The target is aspartate 1-decarboxylase from Bacteroidota: MLIQLLRTKIQQLVVSESSISYPGSIALPDELIEAAGLRLFELVHVNNATNGNRIITYVVRSKNEGLVTVNGAASKLFNKGDLIHVLAFGYFTEEDAVGFEPRIIYADAENRLIEAKTYAF

The starting antibody Fv, with heavy (HC) and light (LC) chains each numbered sequentially: VH: EVQLVQSGAEVKKPGSSVKVSCKASGGSFNKHGYSWVRQAPGQGLEWMGGIVPRFGMTNYAQKFQGRVTITADESTSTAYMELSSLRSEDTAVYYCARGRRYAMSSLFASWGQGTLVTVSS VL: NFMLTQPHSVSESPGKTVTISCTRSSGSIDDSLIYWYQQRPGSAPTTVIYRDNKRPSGVPDRFSGSIDSSSNSASLTISGLKTEDEADYYCQSKDYDVHSGVFGGGTKLTVL

In silico complex, binder last:
Amino acid sequence: MLIQLLRTKIQQLVVSESSISYPGSIALPDELIEAAGLRLFELVHVNNATNGNRIITYVVRSKNEGLVTVNGAASKLFNKGDLIHVLAFGYFTEEDAVGFEPRIIYADAENRLIEAKTYAF
Amino acid sequence: EVQLVQSGAEVKKPGSSVKVSCKASGGSFNKHGYSWVRQAPGQGLEWMGGIVPRFGMTNYAQKFQGRVTITADESTSTAYMELSSLRSEDTAVYYCARGRRYAMSSLFASWGQGTLVTVSS
Amino acid sequence: NFMLTQPHSVSESPGKTVTISCTRSSGSIDDSLIYWYQQRPGSAPTTVIYRDNKRPSGVPDRFSGSIDSSSNSASLTISGLKTEDEADYYCQSKDYDVHSGVFGGGTKLTVL
């Protein structure tokens, strides 16, 4: 049996821009993508801590350091300056789930990597 | 600013194993990924595998799967690469390289001096 | 799994410009960042370009990197060639499918 667990979370990003004219996605700085162990085009949940909205989208690489952009029609749920969390989930066998610790990635107000930790269940 | 200092040259017989060390100075050892890259005489660079010490995560190139073991000792800020079942084709200079924070196989900004391993009968 | 293909050698005269290509065999060159390393004989590699087109401190601005999505390739361009630029040059990228570092085969630059 497979169960779904939080695999990684990027905590407290600041939306740099929102753009309806680009394909639906969330663009993240490459440093955060790599530290979180995310792949390009991976499905993520984006929680808007400022207004309570949530979307499901996929990850693309941001063209600039510190730039976090919510693209496509979902961008109407996000404004510049909003605080967001980005969550990715994985499917685990019950065996692989034993002792699994998700990564939690912390970023500063410029969306730069501060640190990463694992979180014990 | 970070310095990677590797163990000295070794001469080995076919069928034996070698373990090369790579000591990092300059702090933040467990916040980076470390990779091993080899270069046979007159040949190109070949990625063997890497480790992210903070997460205890390793990954190996398919060619070396089953023969290479990469470990880290956080207390001494040292990464290790052990290659078993040595063949004459394993004669090469072995480099350690420090990658980006929390990432296993990217951005080799700092390189060790290299360790020559000679496999001869 | 993909490969990065570089020309085996290139040559050009002092003062001229050379471009070294790095072509990705499958998947998009835009999927990950490209790094370029210079290696002189008997020495460890050093980084001359990181994150596609950025130079580390101390690398002359005559070194530049670029991406060409239409040819699925990256390029290292060295203008105002000097004899000290004779070296082997390697491109490198990450394979996100297997989480491995992938090096190009290397290019020997000769400055004639």
């Amino acid at each position: 049996m497979l169960i779904q667990l939080l695999r990684t979370k990027i905590q407290q990003l600041v939306v740099s821009e929102s753009s309806i004219s680009y394909p639906g996605s969330i663009a993240l700085p490459d440093e955060l993508i790599e530290a979180a162990g995310l792949r390009l085009f991976e499905l993520v949940h984006v929680n808007n801590a400022t207004n309570g909205n949530r979307i499901i989208t996929y990850v693309v690489r941001s063209k600039n350091e510190g730039l976090v952009t919510v693209n496509g029609a979902a961008s109407k749920l996000f404004n510049k300056g909003d605080l967001i969390h980005v969550l990715a989930f994985g499917y685990f066998t019950e065996e692989d789930a034993v002792g699994f610790e998700p990564r939690i990635i912390y970023a500063d107000a410029e969306n730069r990597l501060i640190e990463a930790k694992t979180y014990a269940f | 600013e970070v310095q990677l200092v590797q163990s000295g040259a070794e001469v080995k017989k076919p069928g034996s194993s070698v373990k090369v060390s790579c000591k990092a100075s300059g702090g933040s050892f467990n916040k980076h990924g470390y990779s091993w890259v080899r270069q046979a005489p007159g040949q190109g660079l070949e990625w063997m595998g890497g480790i992210v010490p903070r997460f205890g995560m390793t990954n190996y190139a398919q060619k070396f799967q089953g023969r290479v073991t990469i470990t880290a000792d956080e207390s001494t800020s040292t990464a290790y690469m052990e290659l078993s079942s040595l063949r004459s084709e394993d004669t090469a200079v072995y480099y350690c390289a420090r990658g980006r924070r929390y990432a296993m196989s990217s951005l080799f900004a700092s390189w060790g001096q290299g360790t020559l391993v000679t496999v001869s009968s | 799994n993909f490969m990065l293909t570089q020309p085996h050698s290139v040559s050009e005269s002092p003062g001229k410009t050379v471009t070294i290509s790095c072509t990705r065999s499958s998947g998009s060159i835009d999927d990950s960042l490209i790094y370029w390393y210079q290696q002189r004989p008997g020495s460890a590699p050093t980084t001359v370009i990181y994150r596609d087109n950025k130079r580390p401190s101390g690398v002359p601005d005559r070194f530049s990197g670029s991406i060409d999505s239409s040819s699925n390739s990256a390029s290292l361009t060295i203008s105002g060639l000097k004899t000290e630029d004779e070296a082997d040059y390697y491109c490198q990228s990450k394979d996100y499918d297997v989480h491995s570092g992938v090096f190009g085969g290397g290019t020997k630059l000769t400055v004639l």

All structures and outcomes here are computed rather than measured, so real binding may differ.

Q: HC Arg100 forms salt bridges with target Asp30 and Glu34, and LC Asp97 forms one with target Arg39. What follows from changing HC Arg100 to Asn and LC Asp97 to Ser?

A: The variant ranks worse than the start and cannot be placed reliably on the target. Lost charge pairing is a likely cause, though either change could be responsible.

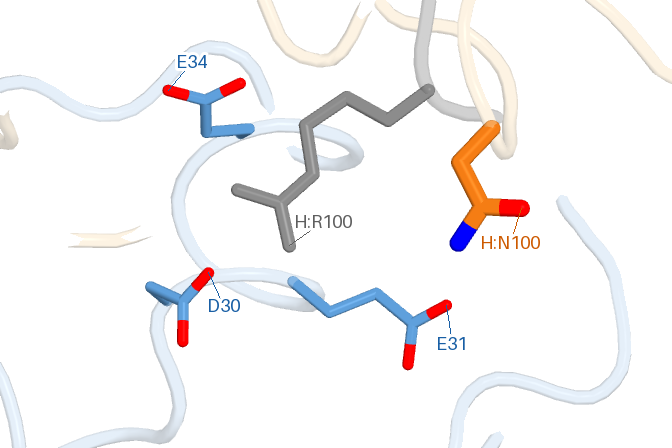
HC Arg100 to Asn, overlaid on the earlier pose near target Asp30, Glu31 and Glu34, with the old side chain gray, the new orange and the target blue. Dashes in these pictures mark polar contacts in a single prediction; some don't hold up in repeat predictions, and the text doesn't count them.

Q: HC Arg101 pairs with target Glu31 and hydrogen-bonds to the target's Leu113 backbone. HC Ala103 touches target Glu34, and LC Leu33 touches target Asp30 and Arg61. What about HC Arg101 to Asn, HC Ala103 to Asn and LC Leu33 to Arg?

A: The calculation strongly disfavors them, and no dependable complex emerges. Short, neutral Asn probably cannot replace the arginine, but three simultaneous changes obscure the cause.

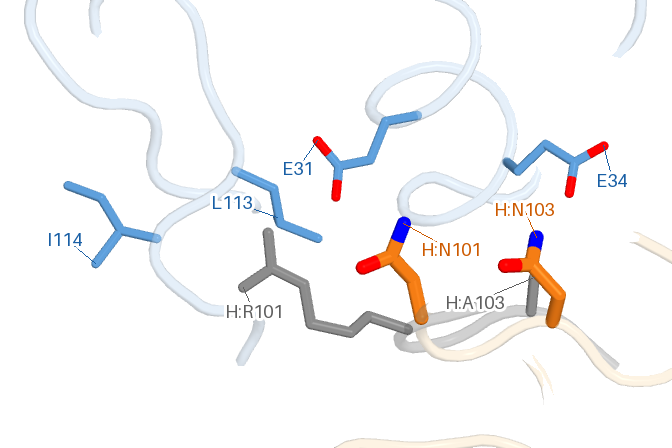
HC Arg101 to Asn and Ala103 to Asn, overlaid on the earlier pose near target Glu31, Glu34 and Leu113.

Q: LC Asp30 hydrogen-bonds through its backbone to target Arg61, and LC Tyr96 hydrogen-bonds to target Glu34. How do LC Asp30 to Leu and Tyr96 to His fare?

A: They rank far worse, with the binding position uncertain. His may fall short of the acid that Tyr reaches, though Leu could also contribute.

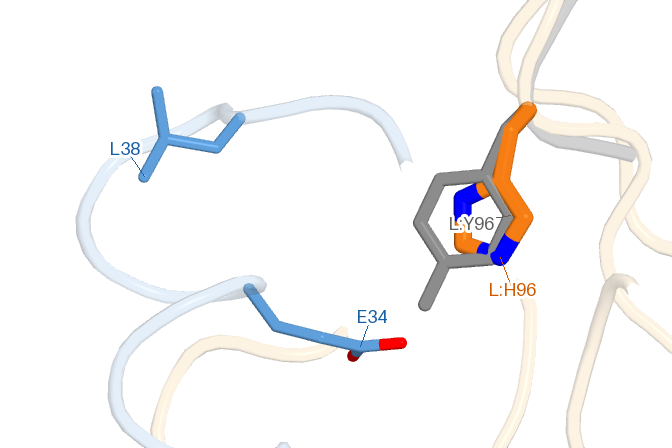
LC Tyr96 to His, overlaid on the earlier pose near target Glu34 and Leu38.

Q: HC Phe55 rests against target Arg103 and Ala116 through Thr118, while LC Arg51 pairs with target Asp30 and Glu65. What do HC Phe55 to Gln and LC Arg51 to His do?

A: They are expected to reduce affinity greatly, and no clear arrangement is predicted. Giving up both a ring and a positive charge plausibly loosens two separate patches.

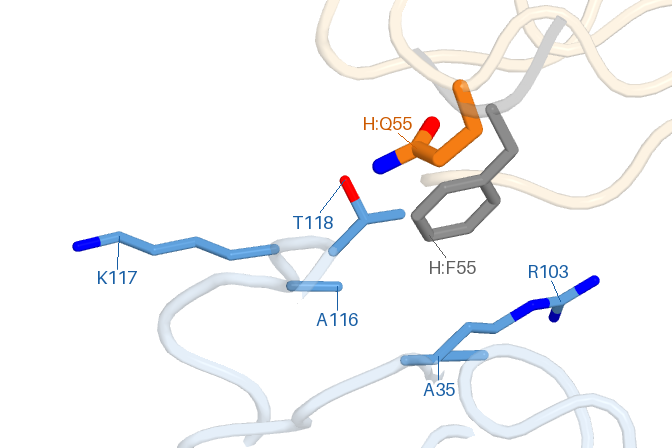
HC Phe55 to Gln, overlaid on the earlier pose near target Arg103, Ala116, Lys117 and Thr118.

Q: Still in the starting design, HC Arg100 bridges target Asp30 and Glu34, and HC Tyr102 lies against target Ala35, Leu113, Glu115 and Ala116. What comes of HC Arg100 to Lys with Tyr102 to Phe?

A: This ranks better and becomes the best design so far. The antibody shifts: HC Lys100 pairs with target Glu65, HC Phe102 touches target Leu113, and HC Phe55 moves onto target Leu113 through Ala116. The new seating may explain the gain, which belongs to the pair.

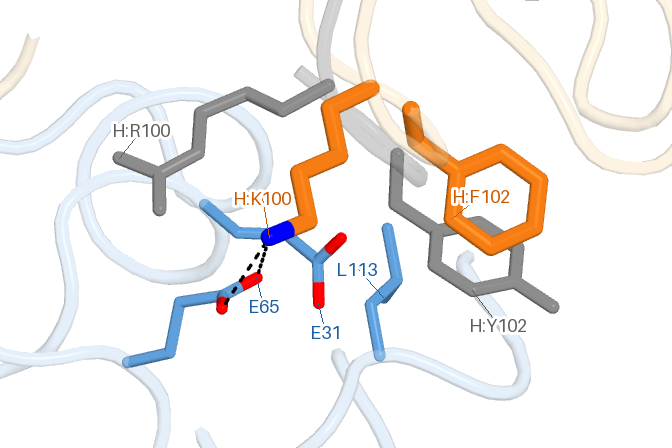
HC Arg100 to Lys and Tyr102 to Phe near target Glu31, Glu65 and Leu113, with the old binder overlaid on the new pose.

Q: HC Lys100 and Arg101 now pair with target Glu65 and Glu31, respectively. LC His99 touches target Ile33 and Gly37 and bonds to the target's Leu38 backbone. What about HC Lys100 to Leu, HC Arg101 to Asn and LC His99 to Val?

A: The variant ranks far worse and has no trustworthy placement. None of the replacements can form a salt bridge, and Val has no side-chain hydrogen bonding, so several losses may add up.

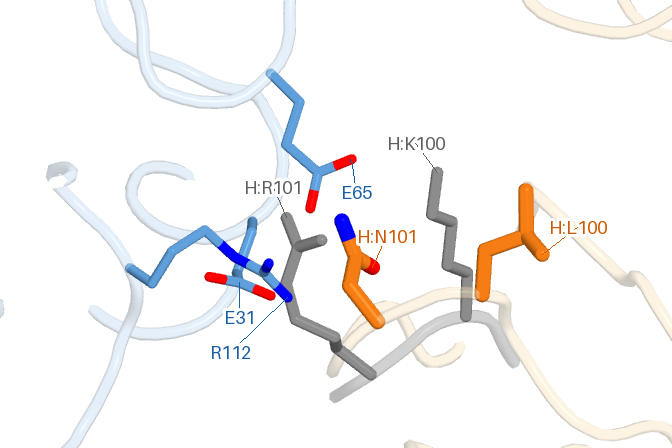
HC Lys100 to Leu and Arg101 to Asn, with target Glu31, Glu65 and Arg112.

Q: LC Asp31 touches target Leu40 and Phe41, and its backbone bonds to target Arg61. Does LC Asp31 to Glu matter?

A: It ranks about the same and is not kept. Those contacts persist, although neighboring LC Ser32 loses a backbone bond to target Arg61. The site seems to tolerate a longer acid.

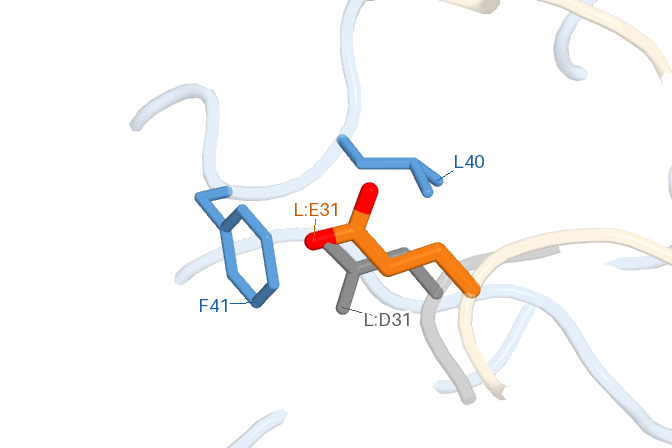
LC Asp31 to Glu, with target Leu40 and Phe41.

Q: HC Arg101 pairs with target Glu31 but also sits near the like charge of target Arg112. How does HC Arg101 to His fare?

A: The calculation disfavors it. His touches both residues but makes no salt bridge, suggesting that the attraction is worth more than relief from the repulsion.

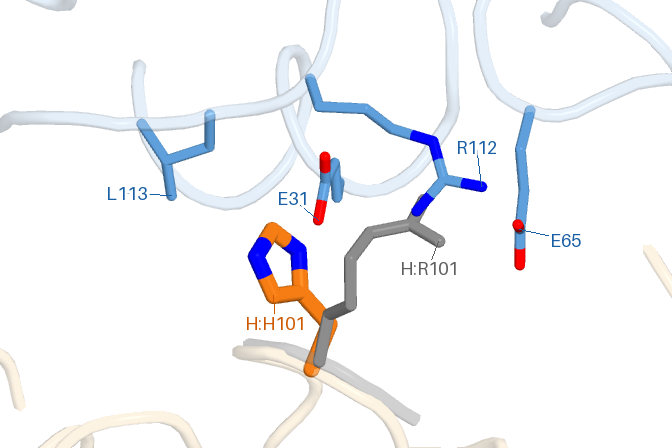
HC Arg101 to His, with target Glu31 and Arg112.

Q: HC Arg54 only grazes target Ile114. What does HC Arg54 to Val do?

A: It ranks worse. Val brushes target Ala116 and the antibody shifts. HC Phe55 trades target Leu113, Ile114 and Glu115 for target Arg103, which may outweigh gains such as a salt bridge from HC Lys31 to target Glu115. Even a peripheral residue may influence the pose.

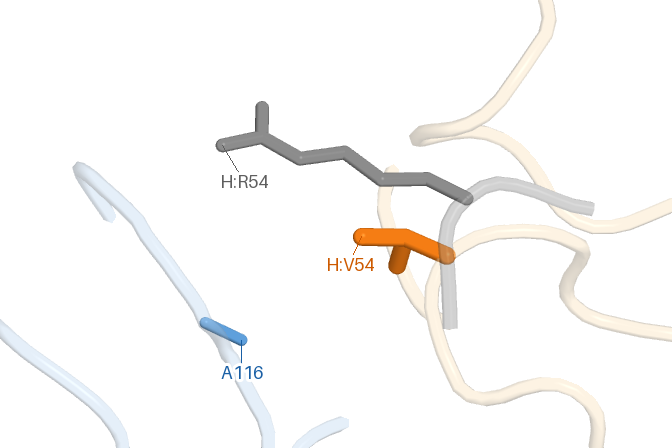
HC Arg54 to Val near target Ala116, with the old binder overlaid on the new pose.

Q: LC Tyr96 now hydrogen-bonds to target Asp30 and lies against target Ile33 and Leu40. What is the effect of LC Tyr96 to Ile?

A: It is expected to reduce affinity sharply. Ile keeps the hydrophobic contacts but loses target Asp30, and backbone bonds from the first LC loop move from target Arg61 to Lys63. This site probably needs tyrosine's reach and hydroxyl.

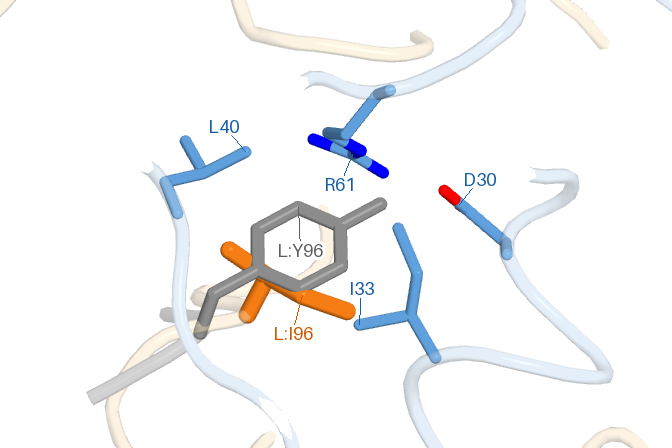
LC Tyr96 to Ile, with target Asp30, Ile33, Leu40 and Arg61.

Q: HC Ala103 makes only slight contact with target Glu34. What about HC Ala103 to Leu?

A: The calculation favors it, making this the best design so far. Leu lies against target Asp30 and Glu31, while HC Phe102 gains packing and a backbone bond with target Glu31. The larger side chain likely fills space along this helix, since even acidic residues offer carbon surface.

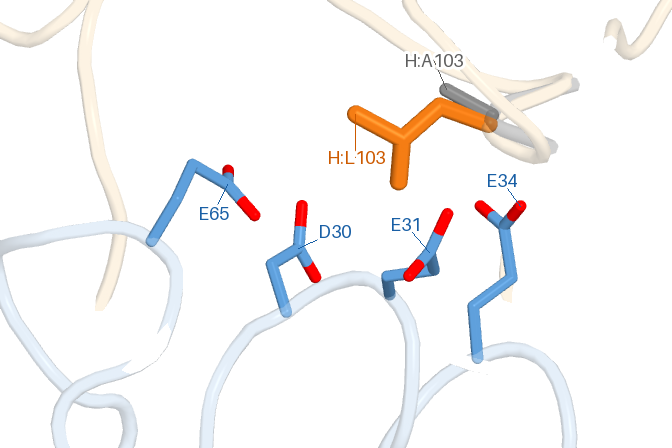
HC Ala103 to Leu, with target Asp30, Glu31 and Glu34.

Q: HC Phe55 covers target Leu113 through Ala116. How does HC Phe55 to Leu compare?

A: It ranks worse. Leu loses target Ile114 while keeping the rest, so a broad ring seems to cover this strand better.

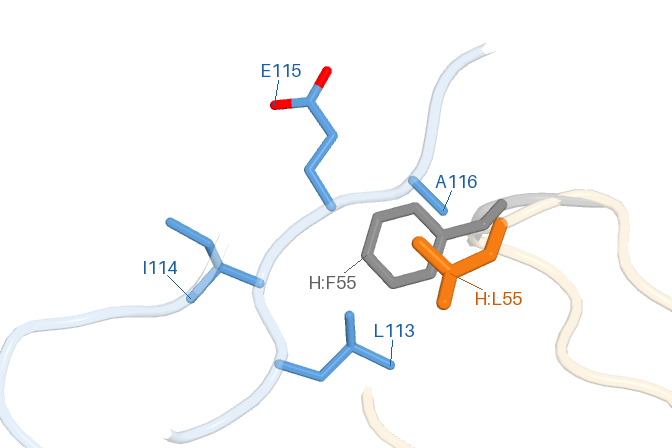
HC Phe55 to Leu, with target Leu113 through Ala116.

Q: HC Phe55 covers that same stretch, and LC Lys94 bridges target Asp30 and Glu34. What follows from HC Phe55 to Trp with LC Lys94 to Tyr?

A: The ranking is essentially unchanged, and neither is kept. Trp preserves the packing and adds a hydrogen bond to target Glu115, while Tyr loses both salt bridges and LC Arg51 picks up target Asp30. Gains and losses may cancel.

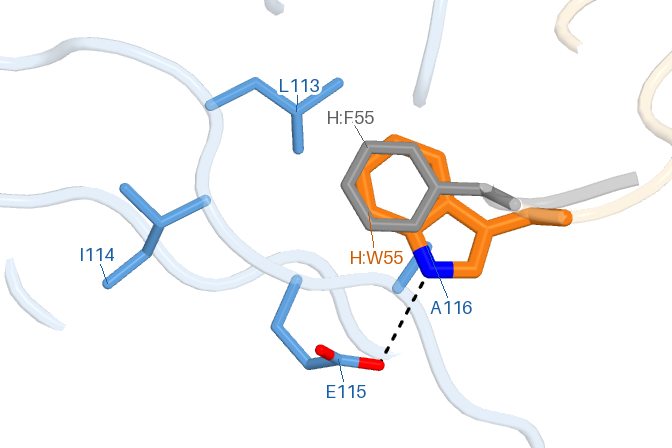
HC Phe55 to Trp, with target Leu113 through Ala116.

Q: HC Arg101 pairs with target Glu31, LC Asp97 pairs with target Arg39, and LC His99 bonds to the target's Leu38 backbone. What about HC Arg101 to Phe, LC Asp97 to His and LC His99 to Asn?

A: This variant is strongly disfavored by the calculation. Phe rests against target Glu65 and Arg112, and the new LC residues scarcely reach the target. Losing both salt bridges and the backbone bond is the likely cost.

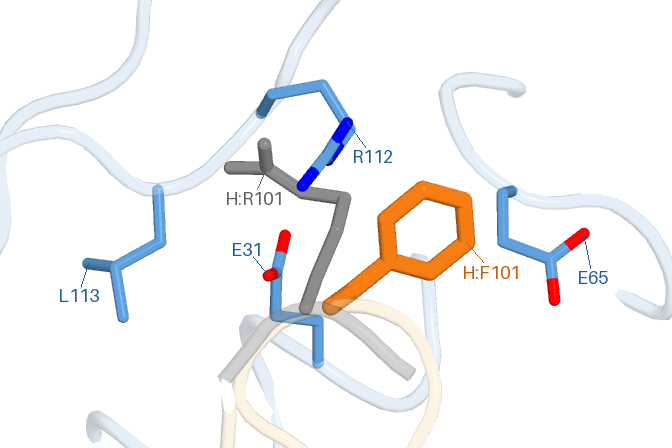
HC Arg101 to Phe, with target Glu31, Glu65 and Arg112.

Q: LC Ser32 skims target Arg61, LC Leu33 touches target Arg61 and Lys63, and LC His99 meets target Ile33, Gly37 and Leu38. How do LC Ser32 to Asp, Leu33 to Gln and His99 to Trp fare?

A: They rank far worse. Trp packs more widely, Gln bonds to the target's Lys63 backbone, and Asp pairs with target Arg61. However, that Asp also approaches target Asp30, and LC Asp97 loses its salt bridge to target Arg39. These electrostatic costs may dominate, though the contacts do not clearly explain so large a drop.

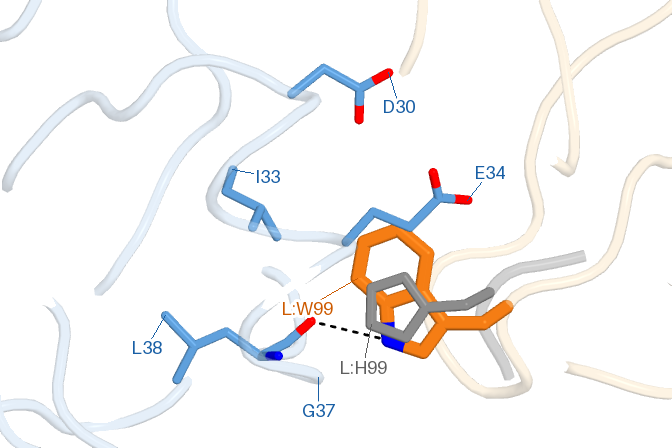
LC His99 to Trp, with target Ile33, Glu34, Gly37 and Leu38.

Q: HC Gly99 and Leu107 make no consistent target contact, while HC Phe102 touches target Glu31 and Leu113. What comes of HC Gly99 to Ala, Phe102 to Tyr and Leu107 to Asp?

A: Together they are expected to enhance affinity, and all are kept. Tyr retains Phe's contacts, Ala makes no steady contact, and Asp sits near the like charge of target Glu65, none of which explains the gain. A subtle loop adjustment is possible, since HC Leu103, LC Arg51 and LC Tyr96 gain packing against target Glu34, Glu65 and Arg61, respectively.

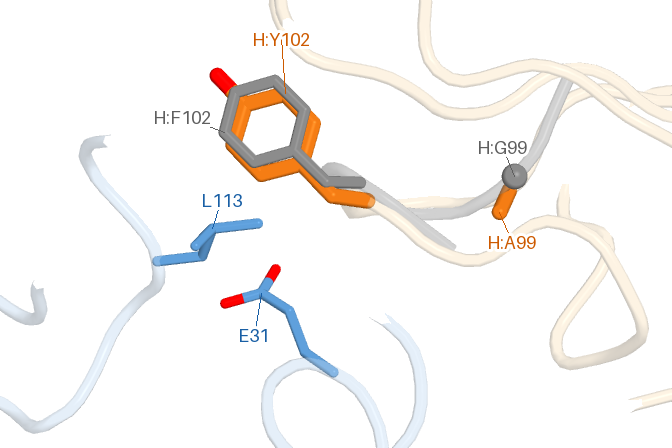
HC Gly99 to Ala and Phe102 to Tyr, with target Glu31 and Leu113.

This last variant is the best overall and ranks far better than the start. It carries HC Gly99 to Ala, Arg100 to Lys, Ala103 to Leu and Leu107 to Asp: VH: EVQLVQSGAEVKKPGSSVKVSCKASGGSFNKHGYSWVRQAPGQGLEWMGGIVPRFGMTNYAQKFQGRVTITADESTSTAYMELSSLRSEDTAVYYCARAKRYLMSSDFASWGQGTLVTVSS VL: NFMLTQPHSVSESPGKTVTISCTRSSGSIDDSLIYWYQQRPGSAPTTVIYRDNKRPSGVPDRFSGSIDSSSNSASLTISGLKTEDEADYYCQSKDYDVHSGVFGGGTKLTVL

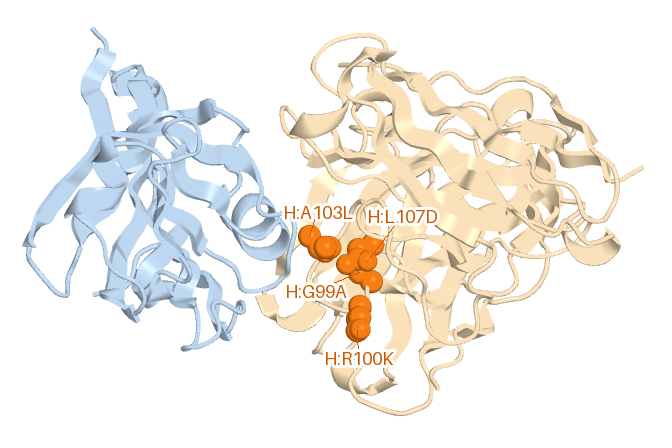
The final complex, with the target pale blue, the binder pale orange and side chains that differ from the start as orange spheres.

The predictions favor a binder that meets the target's acidic helix, around Asp30 to Glu34, with charge, hydrogen bonds and packing together. Single changes support a long positive side chain at HC 101, Leu over Ala at HC 103, and Tyr at LC 96. Along target Leu113 through Ala116, they favor an aromatic ring at HC 55, with Arg rather than Val beside it at HC 54.

Evidence from combined changes is less certain, but it supports keeping LC Arg51 opposite target Glu65, LC Asp97 opposite target Arg39, and LC His99 against the target's Leu38 backbone. The calculation argues against removing the charge at HC 101, replacing the rings at HC 55 or LC 96 with aliphatic side chains, and adding contacts at the expense of the salt bridge to target Arg39.